The binder, a nanobody, covers a mostly helical surface of a cytoplasmic protein from Snodgrassella. Nonpolar and aromatic side chains share this surface with charged ones, and the covered area reaches the C-terminal end of the target sequence.

Target sequence: MIKDPKIAEEVKDLMFKITNELNESLFKVRDCCPQDEFNAYRRVVGHIMSEMFDFLAPLFHEHPELKPKEWD

Starting nanobody: QVQLVESGGGLVQPGGSLRLSCAASGRDSDLDDIFAMAWFRQAPGQGLEAVATIYFSTGLAYYADSVKGRFTISRDNSKNTLYLQMNSLRAEDTAVYYCAARRFFSPLKRYWGQGTLVTVSS

Predicted complex (target, then binder):
């Protein structure tokens, strides 16, 4: 696990930025593409978010001051 | 909006079993956006503890060390219902158990049920 709190914060900030950008793309695909294309894309985003959140959970255990209120 | 309703809590002896259920309800489009569900618990005077999580895209489940091998999380894909099978219950499992969900479009926010009480006592 990342021990340096400054580096842990940078990784957390990057993963939240990715989450936000993926979420914006989900809106676009939902609104502009057929349902089957959206379903396929949503599945891919689900895998990505799952891996990121599995990493972030122990990161926040090691660095509880970095955990956002929404996390819980 | 997504609403989560837990059921199945109650009083059970140590070594016993319970099965908790969590029904998710709301518009189909809101339910289709759920990508993860979880069970949390809070014992009296304690903080909230993550017990088990299941991710819908992979079907993979994750467990707290304190319940691993005794508890099983699962879902019924056709009914938007989450389950927690709790075996070999111990007094320290006494808590209010909460169902939670994460949805796409607000992925950092959790949606919470009202909770169901599990008491493990002789």
């Amino acid at each position: 696990m990342i021990k340096d709190p400054k580096i842990a914060e940078e990784v957390k900030d990057l993963m939240f930025k990715i989450t936000n950008e993926l979420n914006e793309s989900l809106f676009k695909v939902r609104d502009c593409c057929p349902q089957d294309e959206f379903n396929a894309y949503r599945r891919v985003v689900g895998h990505i978010m799952s891996e990121m959140f599995d990493f972030l959970a122990p990161l926040f255990h090691e660095h509880p001051e970095l955990k956002p209120k929404e996390w819980d | 909006q997504v609403q989560l309703v837990e059921s199945g809590g109650g009083l059970v002896q140590p070594g016993g079993s319970l099965r908790l259920s969590c029904a998710a309800s709301g518009r189909d489009s809101d339910l289709d956006d759920i990508f993860a569900m979880a069970w949390f618990r809070q014992a009296p005077g304690q903080g909230l503890e993550a017990v088990a999580t299941i991710y819908f895209s992979t079907g993979l489940a994750y467990y707290a060390d304190s319940v691993k091998g005794r508890f099983t999380i699962s879902r019924d894909n056709s009914k938007n219902t989450l389950y927690l099978q709790m075996n070999s219950l111990r007094a320290e499992d006494t808590a209010v158990y909460y169902c939670a969900a994460r949805r796409f479009f607000s992925p950092l926010k959790r949606y919470w049920g009202q909770g169901t009480l599990v008491t493990v006592s002789s």

All structures and binding effects here come from a model's predictions, and none has been tested in an assay. Residues are numbered sequentially along each chain, not by an antibody scheme. Each mutant is made from and compared with the template, the best design up to that point. Residues belong to the binder unless marked as the target's.

Problem: F35 in CDR1 rests against target M49 and F53, and S57 in CDR2 against target H47. What does F35I+S57H do?

Solution: It is predicted to strengthen binding greatly, and becomes the template. I35 only grazes target M49, S50 and F53, while H57 lies against target R43, G46 and H47, with a backbone hydrogen bond to the last. P107 also gains contact with target N23. The broader reach of histidine may explain the gain, but neither change is tested alone.

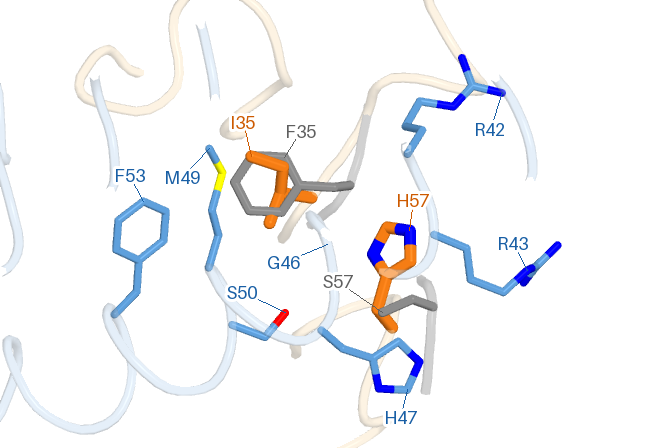
F35I+S57H, with old side chains in gray, new ones in orange, and target residues including R43, H47, M49 and F53 in blue. Only one of the repeated predictions is pictured each time, with dashes for its possible hydrogen bonds; some don't hold up in repeat predictions, and the text doesn't count them.

Problem: L108 in CDR3 sits among target F16, T19, F53 and W71. How does L108P fare?

Solution: Computed binding drops sharply, and the model cannot place the nanobody reliably. Proline probably fills less of this aromatic patch and may distort the loop.

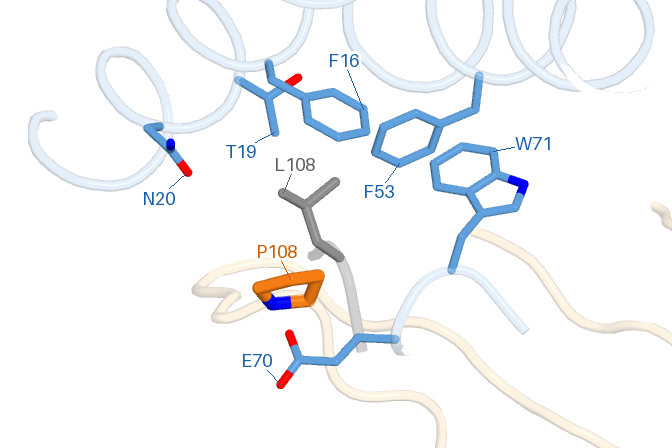
L108P laid onto the template's pose, near target F16, T19, F53 and W71.

Problem: H57 touches target R43, G46 and H47. R102 in CDR3 lies against target F53 and W71 and hydrogen-bonds to the latter's backbone. What follows from H57G+R102L?

Solution: The pair is predicted to weaken binding severely, leaving no dependable pose. Losing the histidine ring, the arginine's hydrogen-bonding group or both could be responsible.

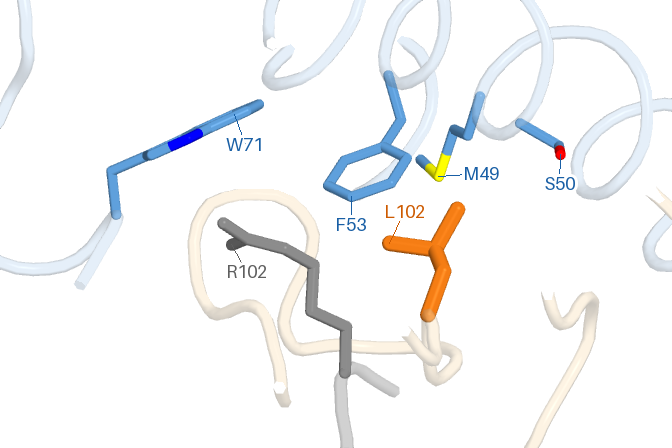
R102L beside target M49, S50, F53 and W71.

Problem: H57 meets target R43, G46 and H47, and L108 meets target F16, T19, F53 and W71. What is the effect of H57D+L108F?

Solution: Computed binding goes far down. D57 keeps only target R43, F108 trades target W71 for N20, and R102 loses its hydrogen bond to target W71. An acid beside a target arginine apparently cannot offset these losses, though the share of each change is unknown.

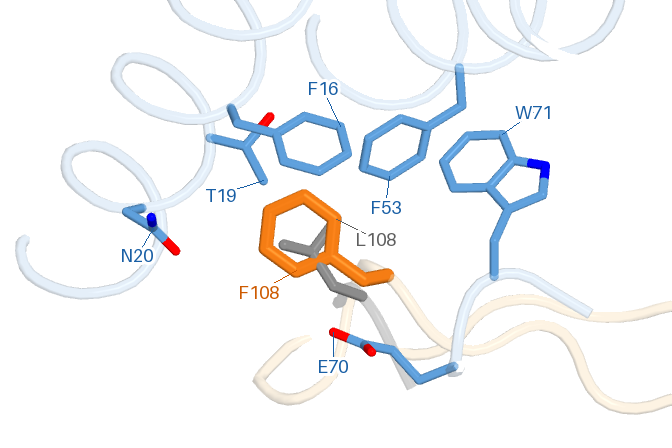
L108F with target F16, T19, N20, F53 and W71.

Problem: F105 in CDR3 touches target L26, F27, R30 and F38 and has a backbone hydrogen bond to target N23. L108 touches target F16, T19, F53 and W71. How does F105Y+L108F compare?

Solution: It is predicted to weaken binding greatly. Y105 keeps the hydrogen bond but loses target R30 and F38, and H57 parts from target H47. F108 retains leucine's partners and adds a backbone-to-backbone hydrogen bond with target W71. The tyrosine hydroxyl may fit poorly in a largely nonpolar site, but the paired change leaves this uncertain.

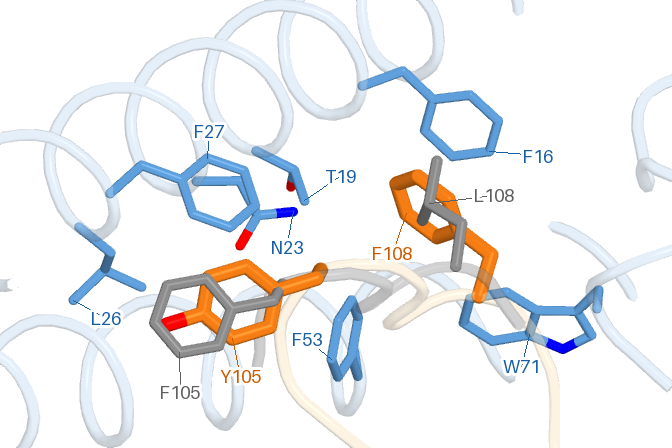
F105Y+L108F among target F16, N23, L26, F27 and W71.

Problem: F104 in CDR3 nestles among target L26, R42, V45, G46 and M49. What happens with F104Y?

Solution: Computed binding falls steeply, and no reliable complex emerges. Only a hydroxyl is added, which suggests that the pocket lacks room or a polar partner for it.

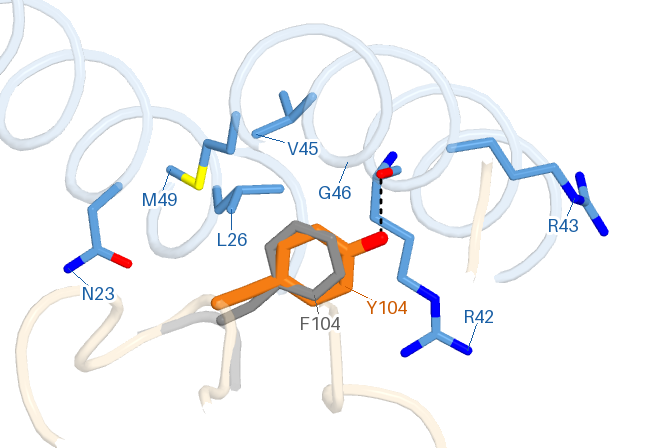
F104Y surrounded by target L26, R42, V45, G46 and M49.

Problem: P107 in CDR3 contacts target T19, N23, M49 and F53. What does P107G do?

Solution: It is predicted to weaken binding. G107 makes no lasting contact and framework W112 loses target D72, although T58 gains target S50 and E51, and L60 gains target D54. Proline likely supplies both a nonpolar surface and loop stiffness that glycine lacks.

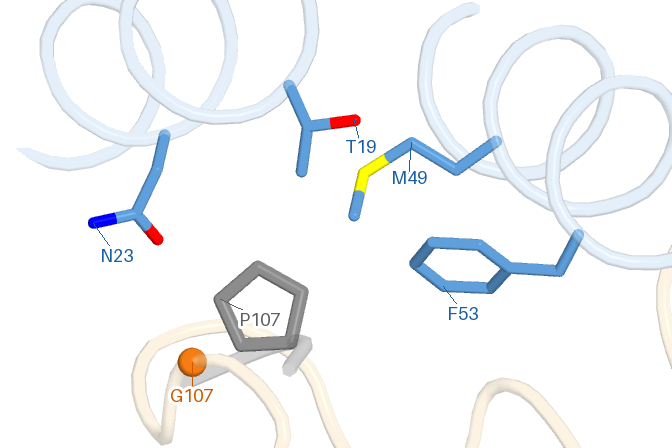
P107G opposite target T19, N23, M49 and F53.

Problem: Y55 in CDR2 lies along target S50, F53 and D54, while F104 sits among target L26, R42, V45, G46 and M49. How does Y55F+F104N fare?

Solution: Computed binding goes down a long way, and the binder's position becomes uncertain. Small, polar asparagine seems a poor match for the mostly nonpolar pocket, though removing the Y55 hydroxyl may also contribute.

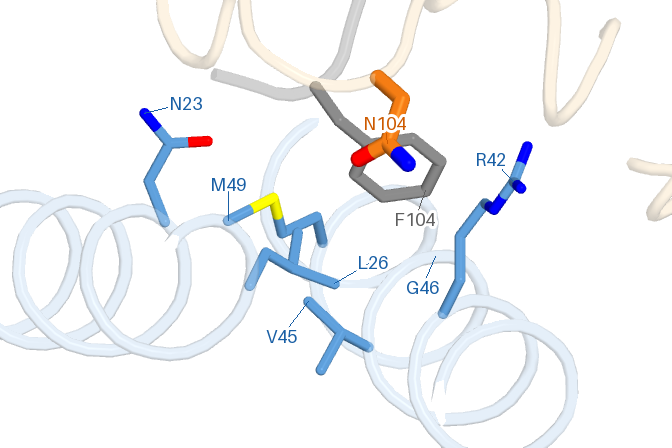
F104N among target L26, R42, V45, G46 and M49.

Problem: Y62 in CDR2 hydrogen-bonds to target D54 in the starting design, but has no persistent contact in the template. What is the effect of Y62H?

Solution: Computed binding goes up, and this mutant becomes the template. H62 only brushes target D54, so the contacts do not explain the gain.

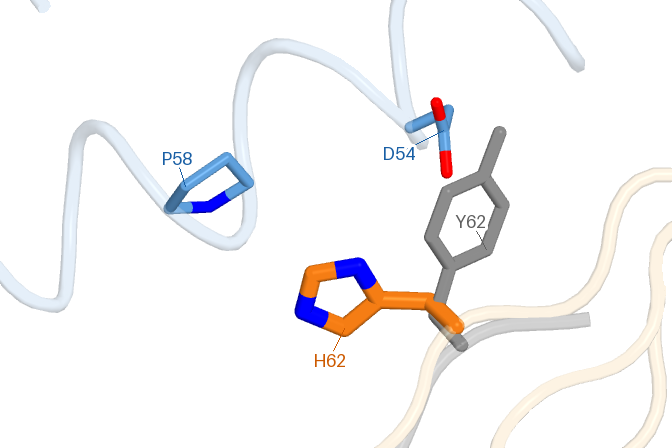
Y62H near target D54 and P58.

Problem: R110 in CDR3 hydrogen-bonds to the backbone of target W71 and leans on target D72. What follows from R110L?

Solution: The change is predicted to strengthen binding and is carried forward. L110 stays against target D72 without the hydrogen bond, and L108 loses target F53. That bond appears dispensable, but the contacts offer no clear reason why leucine does better.

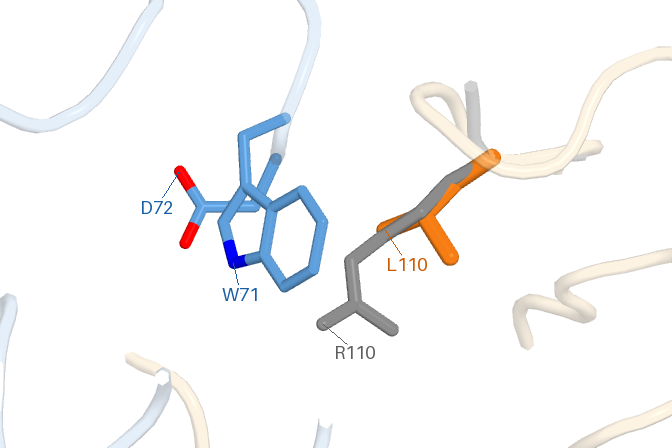
R110L beside target W71 and D72.

Problem: L110 now rests against target D72. How does L110D compare?

Solution: Computed binding plunges, with no trustworthy pose. The new carboxylate is probably repelled by target D72, a conflict that neither arginine nor leucine has.

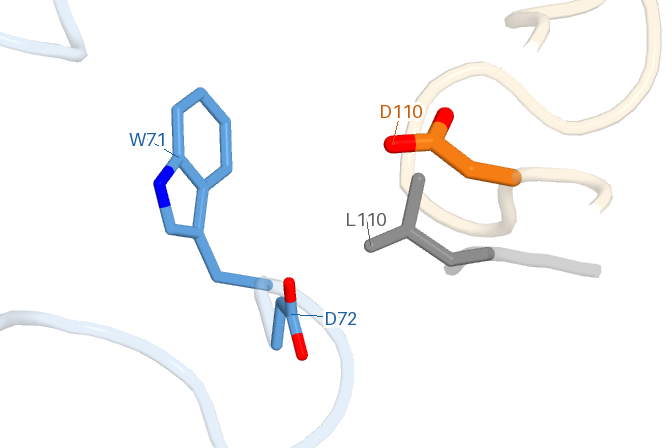
L110D beside target W71 and D72.

Problem: The F104 ring touches target L26, R42, V45, G46 and M49. What does F104V do?

Solution: It is predicted to weaken binding severely, and the model finds no convincing arrangement. Valine is nonpolar but probably too short to reach across the pocket.

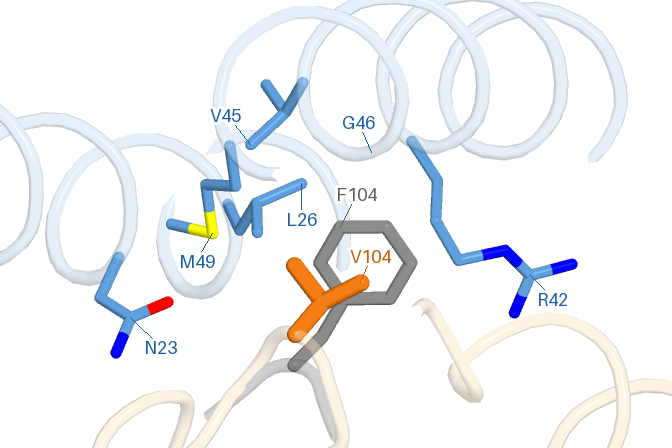
F104V with target L26, R42, V45, G46 and M49.

Problem: R102 contacts target F53 and W71, hydrogen-bonding to the latter's backbone, and L108 contacts target F16, T19 and W71. What happens with R102Y+L108K?

Solution: Computed binding is much lower, and the complex is not reliably modelled. Tyrosine may fail to reproduce arginine's hydrogen bond, and lysine would bring a charge to an aromatic patch. Either could account for the loss.

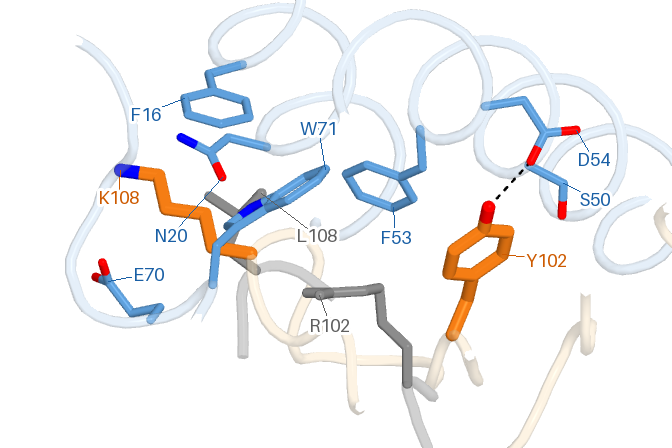
R102Y+L108K near target F16, F53, E70 and W71.

Problem: H57 spans target R43, G46 and H47, with a backbone hydrogen bond to the last. How does H57G fare alone?

Solution: It is predicted to weaken binding greatly. G57 merely skims target R43. I35 loses target F53, Y55 loses a hydrogen bond to that residue's backbone, and T58 loses target S50. The histidine ring thus seems to help seat its neighbours as well as make its own contacts.

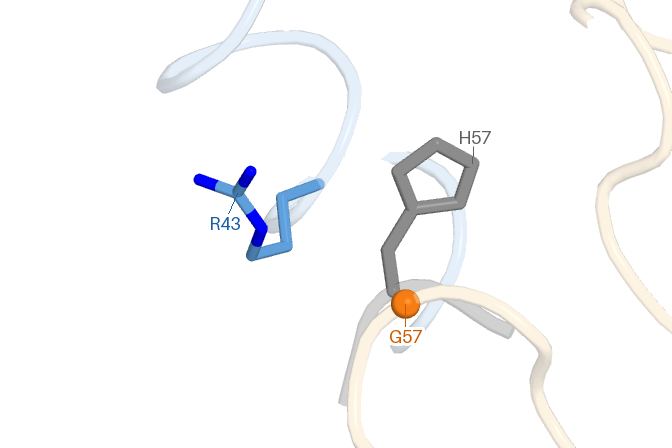
H57G near target R43, with the old binder laid onto the new pose.

Problem: F104 occupies the pocket lined by target L26, R42, V45, G46 and M49. What follows from F104P?

Solution: Computed binding goes down drastically, and the nanobody has no well-defined placement. Proline would probably leave much of the pocket empty and could also bend CDR3 out of shape.

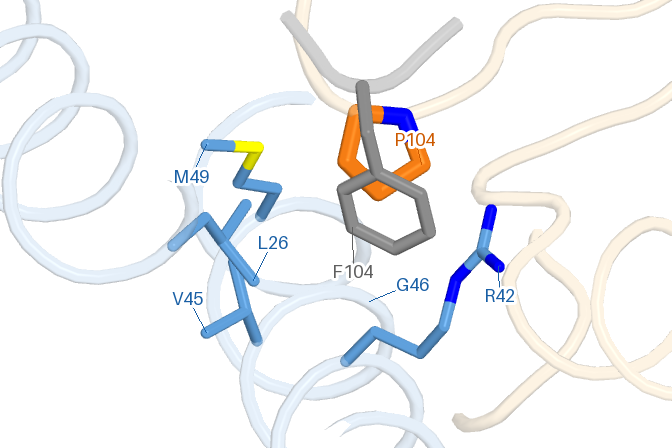
F104P among target L26, R42, V45, G46 and M49.

Problem: D33 in CDR1 forms a salt bridge with target R42, and L108 touches target F16, T19 and W71. What is the effect of D33G+L108F?

Solution: The pair is predicted to weaken binding. G33 hardly reaches target R42, and the binder's D30 takes over the salt bridge. F108 adds target N20, and I35 gains target M49. The replacement bridge may be less favourable, but every mutant containing L108F fares worse, so the loss cannot be assigned to D33G.

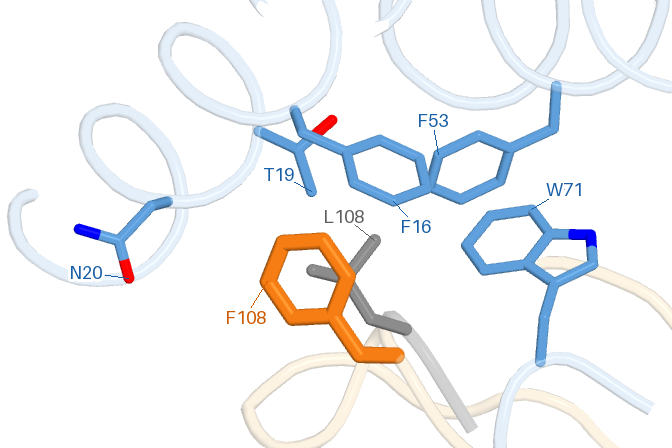
L108F beside target F16, T19, N20, F53 and W71.

Problem: D32 in CDR1 just grazes target R42. R102 rests on target F53 and W71 and hydrogen-bonds to the latter's backbone. How does D32E+R102Y compare?

Solution: Computed binding falls heavily, with no credible pose. R102Y seems the likelier cause, since D32E only lengthens an acid at the rim, but this mutant does not separate them.

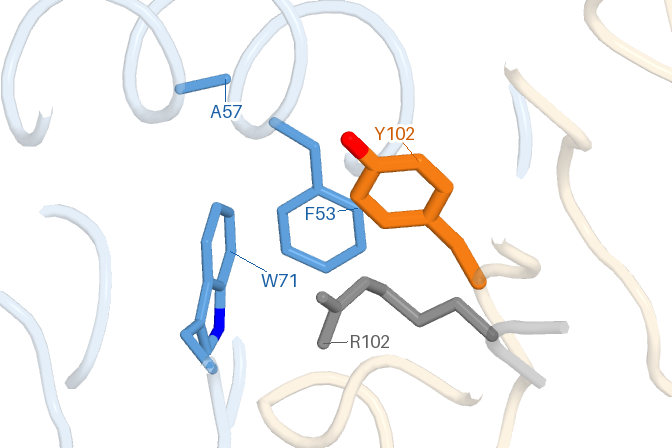
R102Y near target F53, A57 and W71.

Problem: R102 combines contact with target F53 and W71 and a hydrogen bond to the latter's backbone. What does R102L do by itself?

Solution: It is predicted to weaken binding greatly. L102 lies against target M49 and F53, giving up both links to target W71. P107 loses target F53, framework F40 loses target D72, and L110 shifts from target D72 to W71. Arginine's length and polar tip probably help hold the target's C-terminal end in place.

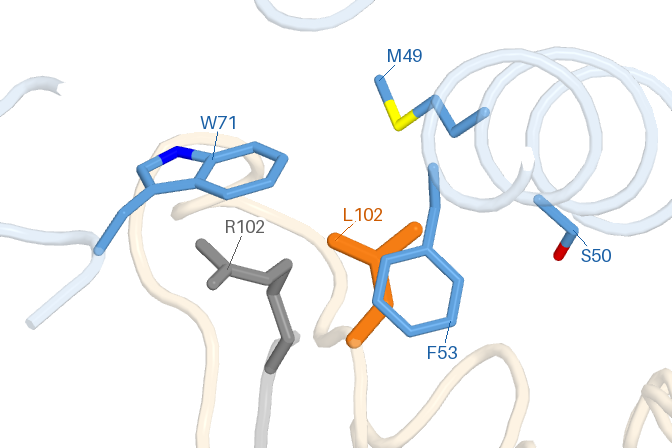
R102L with target M49, S50, F53 and W71.

Problem: D32 makes only a glancing contact with target R42. What happens with D32G?

Solution: Computed binding is essentially unchanged, and the template is kept. G32 brushes target R42 just as lightly, suggesting that this side chain contributes little.

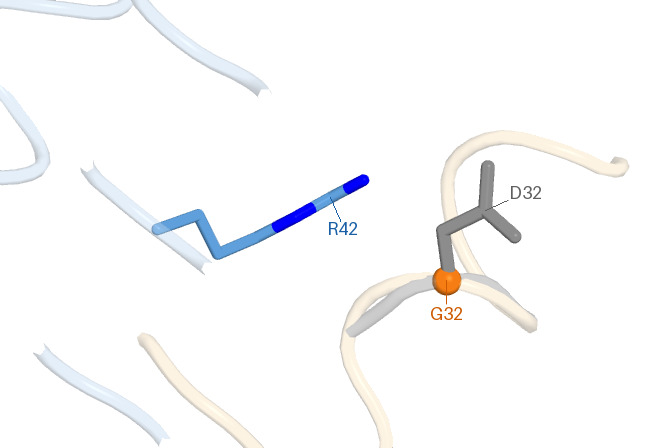
D32G beside target R42.

The best design overall carries F35I+S57H+Y62H+R110L. It is predicted to bind far more strongly than the starting nanobody, and its interface is modelled with confidence.

Final nanobody: QVQLVESGGGLVQPGGSLRLSCAASGRDSDLDDIIAMAWFRQAPGQGLEAVATIYFHTGLAHYADSVKGRFTISRDNSKNTLYLQMNSLRAEDTAVYYCAARRFFSPLKLYWGQGTLVTVSS

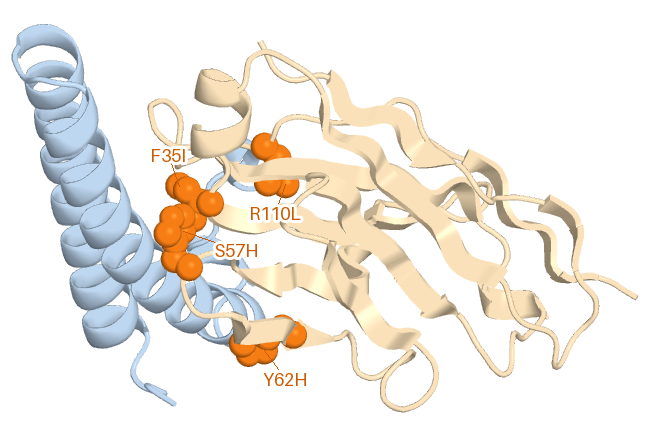
The whole final complex, with the target in pale blue, the binder in pale orange, and side chains that differ from the start as orange spheres.

Against this target, the predictions favor an interface built around CDR3. Position 104 calls for phenylalanine in the pocket of target L26, V45 and M49, and position 102 for an arginine that reaches the backbone of target W71. Position 107 prefers proline to glycine. F105 and L108 cover nonpolar patches and are best retained, though most evidence for them comes from paired changes. Beside target D72, position 110 does best with leucine.

In CDR2, the predictions favor histidine at 57, spanning target R43 to H47, and at 62, for unclear reasons. Y55 and the D33 salt bridge to target R42 are reasonable to keep, although neither is tested alone, while position 32 tolerates glycine. The changes to avoid are a smaller or more polar residue at 104, leucine and probably tyrosine at 102, glycine at 57 or 107, proline at 108, and an acid at 110.